# Substitutions in a minibinder against a MarR family regulator

The target was a MarR family transcriptional regulator from Alphaproteobacteria.

Target sequence: MPKLTAATPPLPPPLSEHICRTIYATNLAIQRVHKVVLDELGITYLQYLVLNLLWDRDNQSVSELSGQLELEPSTLTPLLKRLEAAGHLTRLRNPQDERQVLISLTDQGRAMQLQAGCVGTNLVEKAGMSVDDLRQLNASIRALHDRLTDPGAEGEG

Starting binder: SDEQEAAEREIVRYLRKKNGKGFDEFLAAVREREMRKAEEAGADEAGLQEVRDLIFRILKALQENYLKQ

Predicted complex (target, then binder):
Amino acid sequence: MPKLTAATPPLPPPLSEHICRTIYATNLAIQRVHKVVLDELGITYLQYLVLNLLWDRDNQSVSELSGQLELEPSTLTPLLKRLEAAGHLTRLRNPQDERQVLISLTDQGRAMQLQAGCVGTNLVEKAGMSVDDLRQLNASIRALHDRLTDPGAEGEG
Amino acid sequence: SDEQEAAEREIVRYLRKKNGKGFDEFLAAVREREMRKAEEAGADEAGLQEVRDLIFRILKALQENYLKQ
Repeated sequence: MPKLTAATPPLPPPLSEHICRTIYATNLAIQRVHKVVLDELGITYLQYLVLNLLWDRDNQSVSELSGQLELEPSTLTPLLKRLEAAGHLTRLRNPQDERQVLISLTDQGRAMQLQAGCVGTNLVEKAGMSVDDLRQLNASIRALHDRLTDPGAEGEG
Repeated sequence: SDEQEAAEREIVRYLRKKNGKGFDEFLAAVREREMRKAEEAGADEAGLQEVRDLIFRILKALQENYLKQ
């Protein structure tokens, strides 16, 4: 019998299963690296992501933040209340539209940006990868995300 | 403002010891970003000074966080 038969070979596990496991495990590893510093800061990873958005652009509504994080406002609101109680942000009803709650950083919340910046340095040291390598990796992951969430490519696949 | 600059240098020296080598590069990046945003918004010298004052307040707040621990 030839080693390379014409019979239909069994399907190997799809490459997507390997990518899914790798992305999942990598996300957990990144969160564990962040957890050490975030425990020092006294915030959770999701709270860190919220602060990261505000450091980029302050004075956002709860609706804007929830949209960017792909979370329901009901999930986000208790988290914002804890950040307010900790003194990192304020929540203020929009005087122009009382249905909106506006989120603004305090000086303490702004100062956390400098402290959190060192978290990225710690990740780089742990990874042993250059900033340029991490940028390329991020670009590839973003491209995948954009393709998976692009409804305009329906049927093109 | 000579007094503010001297105080800022002392705070940065303290924070560098607490945060390690990456601190200077990150602080420089934050300063550059905030100054660029102000310039794009048409800030005059008073507006640029407001950015410097903001950076100083942020550095003081960060130092206070470490001193509370």

All structures and binding outcomes here came from computational prediction, and none was measured.

## Helix 3 and the binder's tail

The first variant made Y66→Q and Q69→R in the starting binder, the initial template (the best design so far). Y66 had rested on target Q115, and Q69 had grazed target E40. With both introduced, the predicted complex was about as tight as before. Q66 had no lasting contact, while R69 formed a salt bridge with target E40, so loss and gain may have cancelled. Neither was kept.

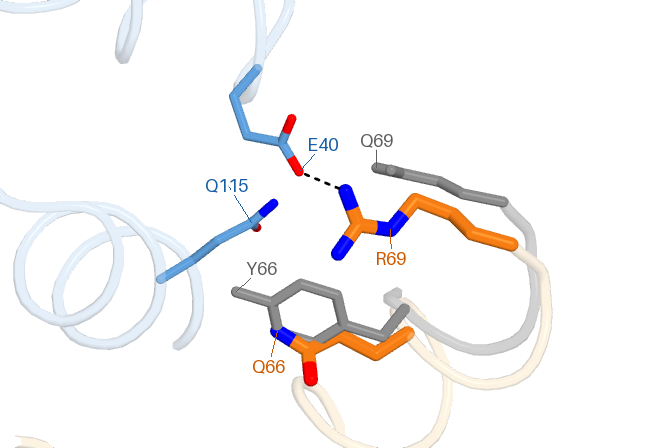
Y66→Q and Q69→R with target E40 and Q115, showing old side chains in gray, new ones in orange and target residues in blue. Each close-up shows one of several predicted models, with close polar atoms joined by dashes; only those that persist from model to model count as bonds in the text.

L54→A and I58→T changed two residues lying against target R110, with I58 also reaching target A111 and L114. For this variant, predicted binding deteriorated. The binder could not be placed reliably, perhaps because too much nonpolar surface was removed at once.

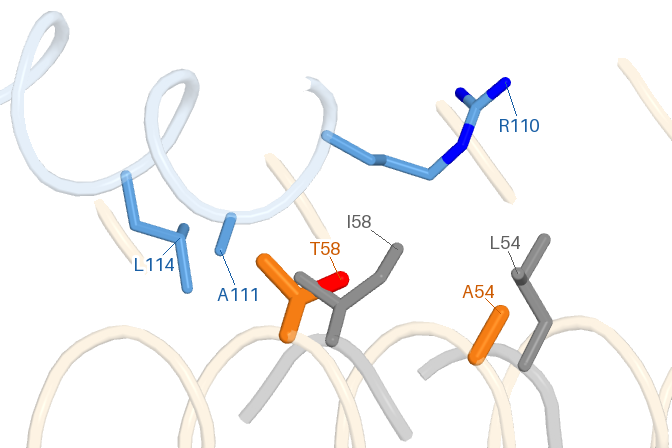
L54→A and I58→T with target R110, A111 and L114.

I58→Q and Y66→H altered the contacts with that same patch and with target Q115. Swapping them in left a weaker predicted binder. No dependable pose emerged to show which was responsible.

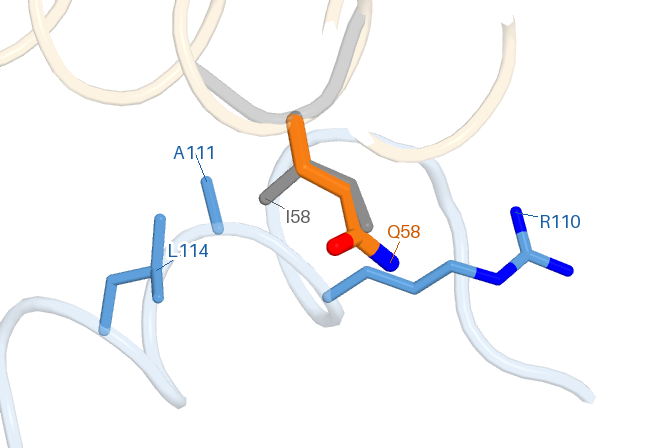
I58→Q, overlaid on the template's pose, with target R110, A111 and L114.

## The face of helix 2

R33→Y replaced an arginine that brushed target W55, D56 and Q113. Against the template, the computed outcome was negative for binding. Placement became uncertain, which those faint original contacts do not explain.

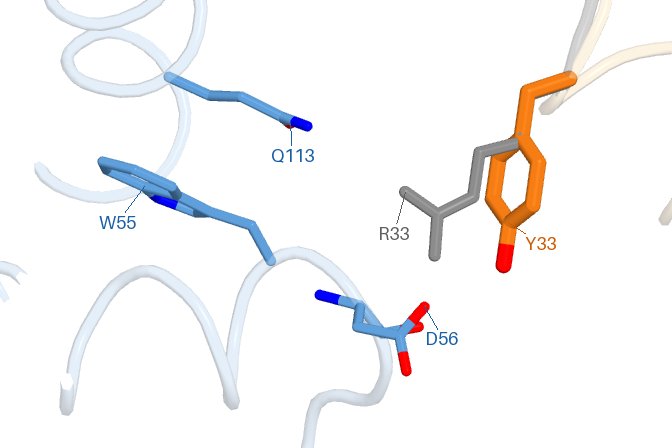
R33→Y, overlaid on the template's pose, with target W55, D56 and Q113.

V30→I and Y66→A changed residues touching target L114 and Q115, respectively. With them, the binder was predicted to hold the target less firmly, and its position was unresolved. Losing Y66 had been tolerated earlier, so crowding by isoleucine's extra carbon is plausible, though it was not isolated.

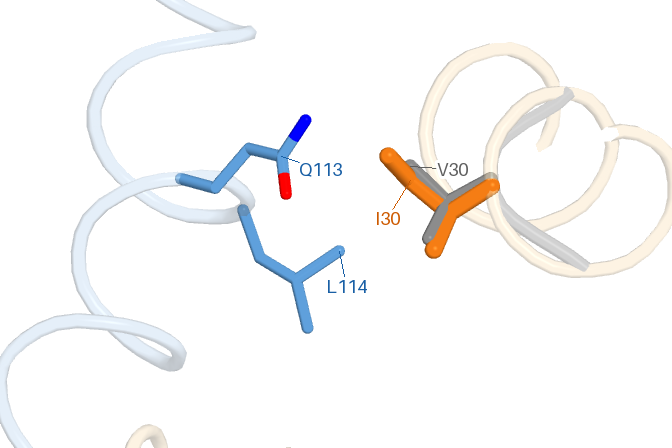
V30→I, overlaid on the template's pose, with target Q113 and L114.

F26→R replaced a ring lying across target Q113, L114 and G117. When it was introduced, the predicted complex was far tighter, and this variant became the template. R26 stayed against target G117 and hydrogen-bonded to the backbone of target L114, while binder R33 settled onto target W55. The backbone there probably offers a carbonyl that phenylalanine, with no hydrogen-bond donor on its side chain, could not satisfy.

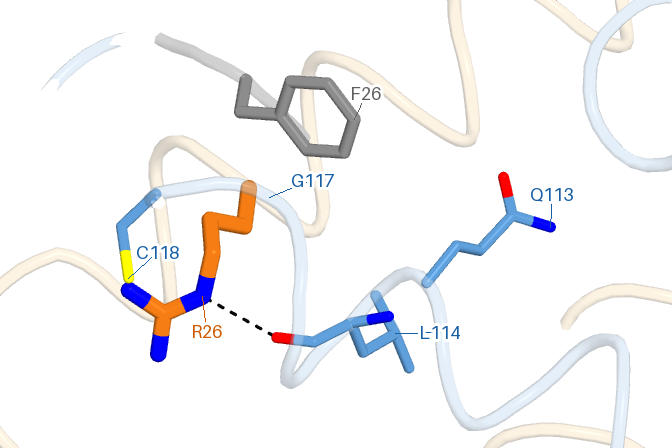
F26→R with target Q113, L114, G117 and C118.

R26→V and R57→A replaced that donor and an arginine salt-bridged to target D107. Predicted binding deteriorated sharply, leaving no trustworthy pose. Neither new side chain can make those polar bonds, so either loss could have contributed.

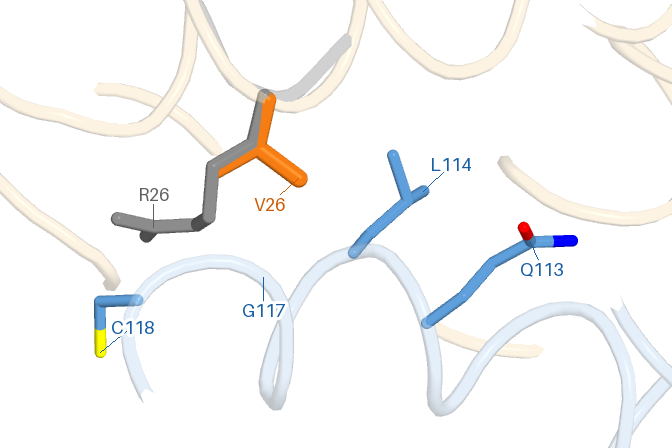
R26→V, overlaid on the template's pose, with target Q113, L114, G117 and C118.

## Around target Q115, L114 and W55

N19→M changed a helix 1 residue that only skimmed target Q115. Swapping it in left an about equally good predicted binder, and the template stayed. M19 lay against target Q115 and binder A61 met target Q108, apparently adding little.

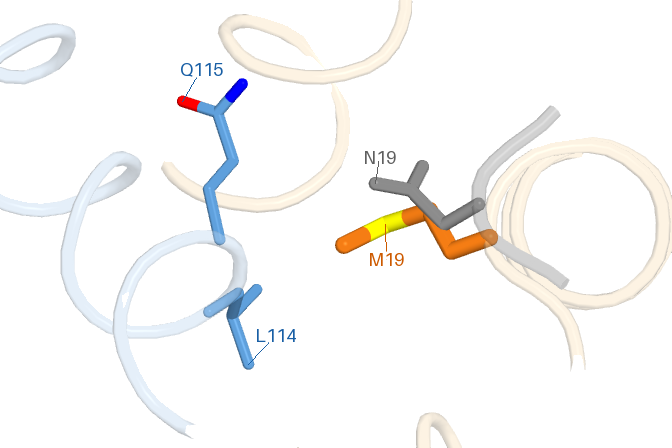
N19→M with target L114 and Q115.

L27→A and K37→T replaced a leucine touching target L114 and a lysine hydrogen-bonded to the backbone of target W55 and D56. The computed outcome was strongly negative for binding, with no reliable placement. Both shorter side chains probably fell short of their partners, but their effects cannot be separated.

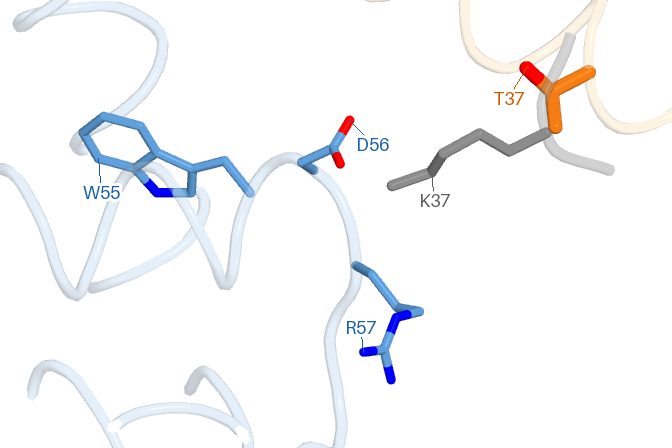
K37→T with target W55, D56 and R57.

N19→M returned alongside I58→T. In the template, N19 grazed target Q115, and I58 sat on target R110 and A111. With this pair, the binder was predicted to hold the target more firmly, and both were carried forward. M19 leaned on target Q115, and T58 kept isoleucine's partners. Binder R33 traded target W55 for a salt bridge with target D56, while binder A61 and L62 gained target Q108 and A111, respectively. Since M19 alone was neutral, the smaller threonine may have helped helix 3 settle in this background. Its earlier setback had come with A54 and F26 in the binder.

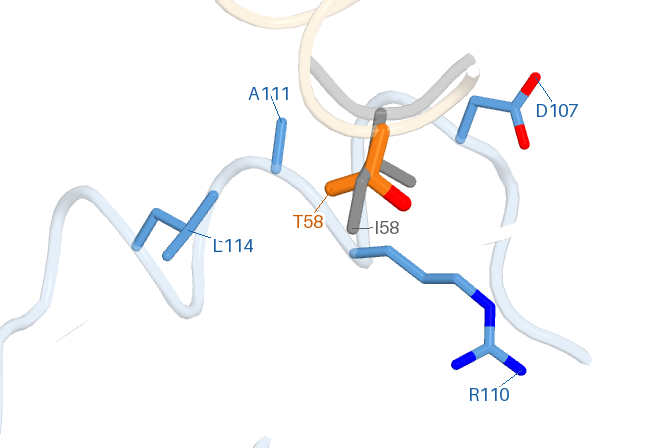
I58→T with target D107, R110, A111 and L114.

E34→N replaced a glutamate at the fringe of target W55 and R110. When it was introduced, the predicted complex was about as tight, and the template stood. N34 had no lasting contact. Binder L27 left target L114 and binder K37 lost its bond to target W55, but binder R33 gained one to the backbone of target D56, possibly compensating.

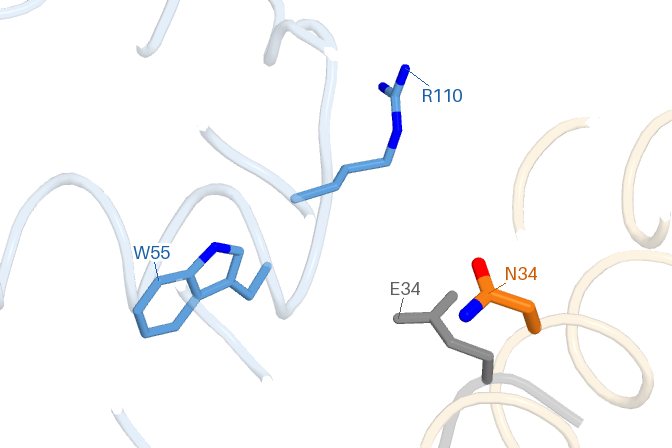
E34→N with target W55 and R110.

L27→D and L62→F changed two leucines touching target L114, with L62 also meeting target A111 and Q115. Predicted binding deteriorated severely, and the pose was unresolved. A charge beside a nonpolar side chain, an oversized ring, or both could explain it.

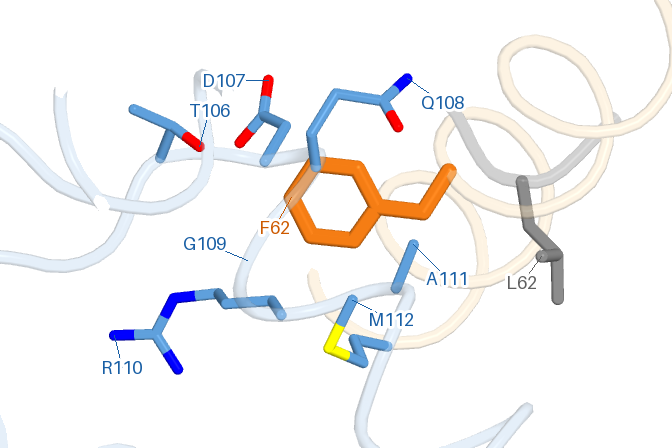
L62→F, overlaid on the template's pose, with target residues T106 through M112.

V30→L and T58→F enlarged residues resting on target Q113 and L114, and on target R110 and A111, respectively. Swapping them in left a much weaker predicted binder that could not be placed with confidence. The added bulk probably held the helices away from the target.

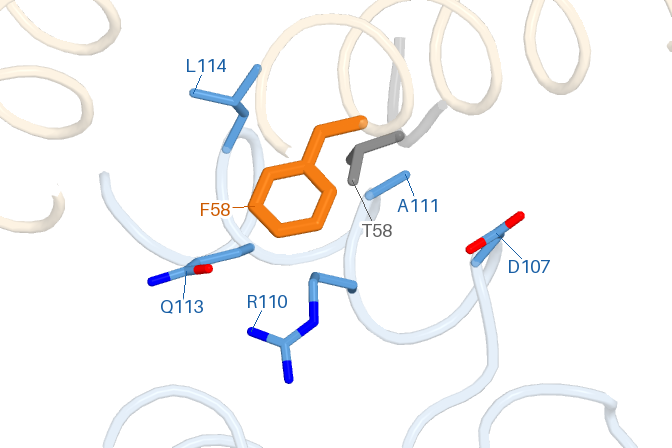
T58→F with target D107, R110, A111, Q113 and L114.

## Polar contacts of helix 2 and packing of helix 3

R26→N and R33→Q replaced the arginines bonded to the backbone of target L114 and to target D56. The computed outcome was positive for binding, and both entered the template. N26 kept the backbone bond, suggesting that a donor mattered more there than a charge. Q33 hydrogen-bonded to target Q113 and the backbone of target W55, a bridging role that suits an amide. Neither substitution can be credited alone.

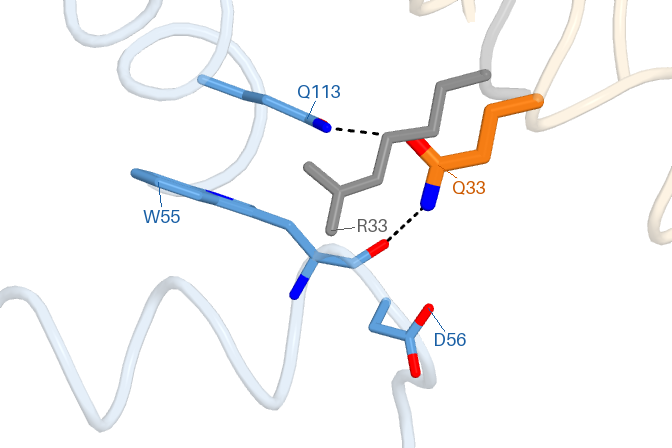
R33→Q with target W55, D56 and Q113.

T58→I and A61→V came next. T58 had touched target R110 and A111, while A61 met target D107 and Q108, with a backbone hydrogen bond to the latter. With the pair, the binder was predicted to hold the target about as firmly, so neither was kept. I58 added target L114 and V61 added target A111, but the hydrogen bond disappeared, perhaps offsetting the extra packing.

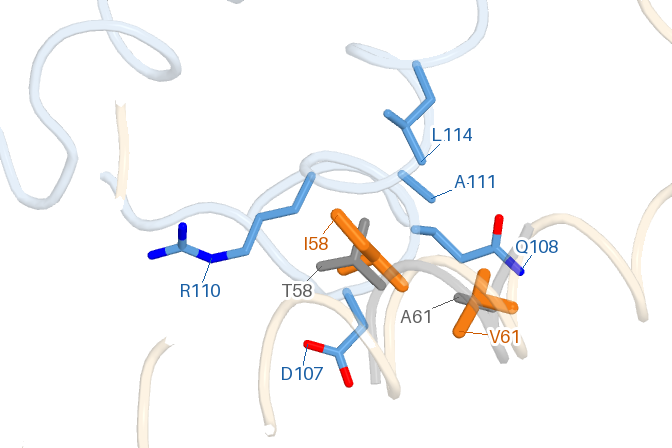
T58→I and A61→V with target D107, Q108, R110, A111 and L114.

Q33→Y replaced the amide linking target W55 and Q113. When it was introduced, the predicted complex was weaker. Y33 instead lay against target D56 and hydrogen-bonded to it, and binder R57 lost its packing against target D107. Tyrosine had now lost to both arginine and glutamine, suggesting that this site prefers a flexible polar chain to a rigid ring.

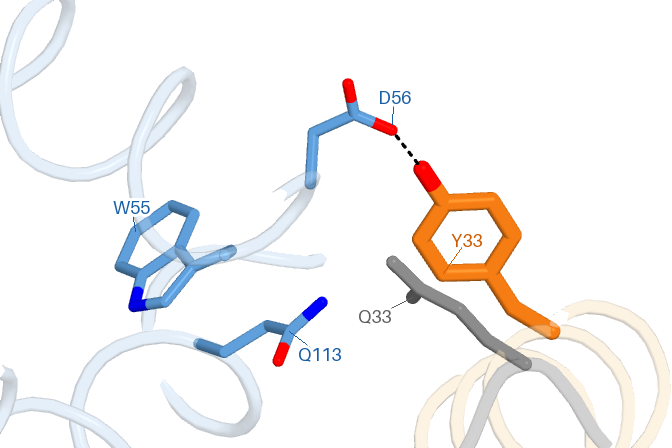
Q33→Y with target W55, D56 and Q113.

T58→A and L62→M changed two residues that shared target A111. For this variant, predicted binding deteriorated. A58 kept only target R110, and M62 only target L114 and Q115. Binder L59 displaced L27 as a contact of target L114, and binder Q33 lost its bond to target Q113. Uncovering target A111 is a plausible cause.

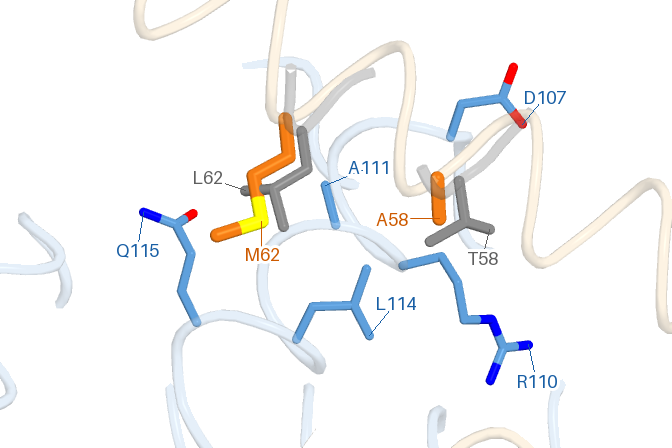
T58→A and L62→M with target D107, R110, A111, L114 and Q115.

## The interface as a whole

The best design carried N19→M, F26→N, R33→Q and I58→T. Its predicted binding was far better than the starting binder's, and its interface was modelled with confidence.

Final binder: SDEQEAAEREIVRYLRKKMGKGFDENLAAVREQEMRKAEEAGADEAGLQEVRDLIFRTLKALQENYLKQ

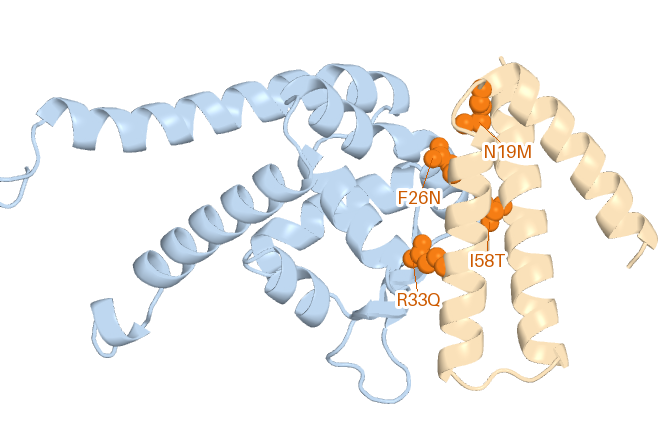
The final complex, with the target pale blue, the binder pale orange and side chains that differ from the start as orange spheres.

The predictions most clearly favor a hydrogen-bond donor at binder position 26, arginine or asparagine, facing the backbone of target L114. Around target A111 and L114, they favor modest side chains: binder L27, V30 and L62, with threonine at 58, or isoleucine when paired with V61. At the polar edges, they favor a flexible residue such as Q33, along with K37 reaching the backbone of target W55 and D56, and R57 pairing with target D107. The evidence for binder positions 27, 30, 37, 57 and 62 comes only from paired substitutions.

Binder positions 19, 34, 66 and 69 looked more tolerant. The predictions disfavor tyrosine at 33, and combinations that enlarge or hollow out the central packing, put an acid beside target L114, or remove the polar anchors.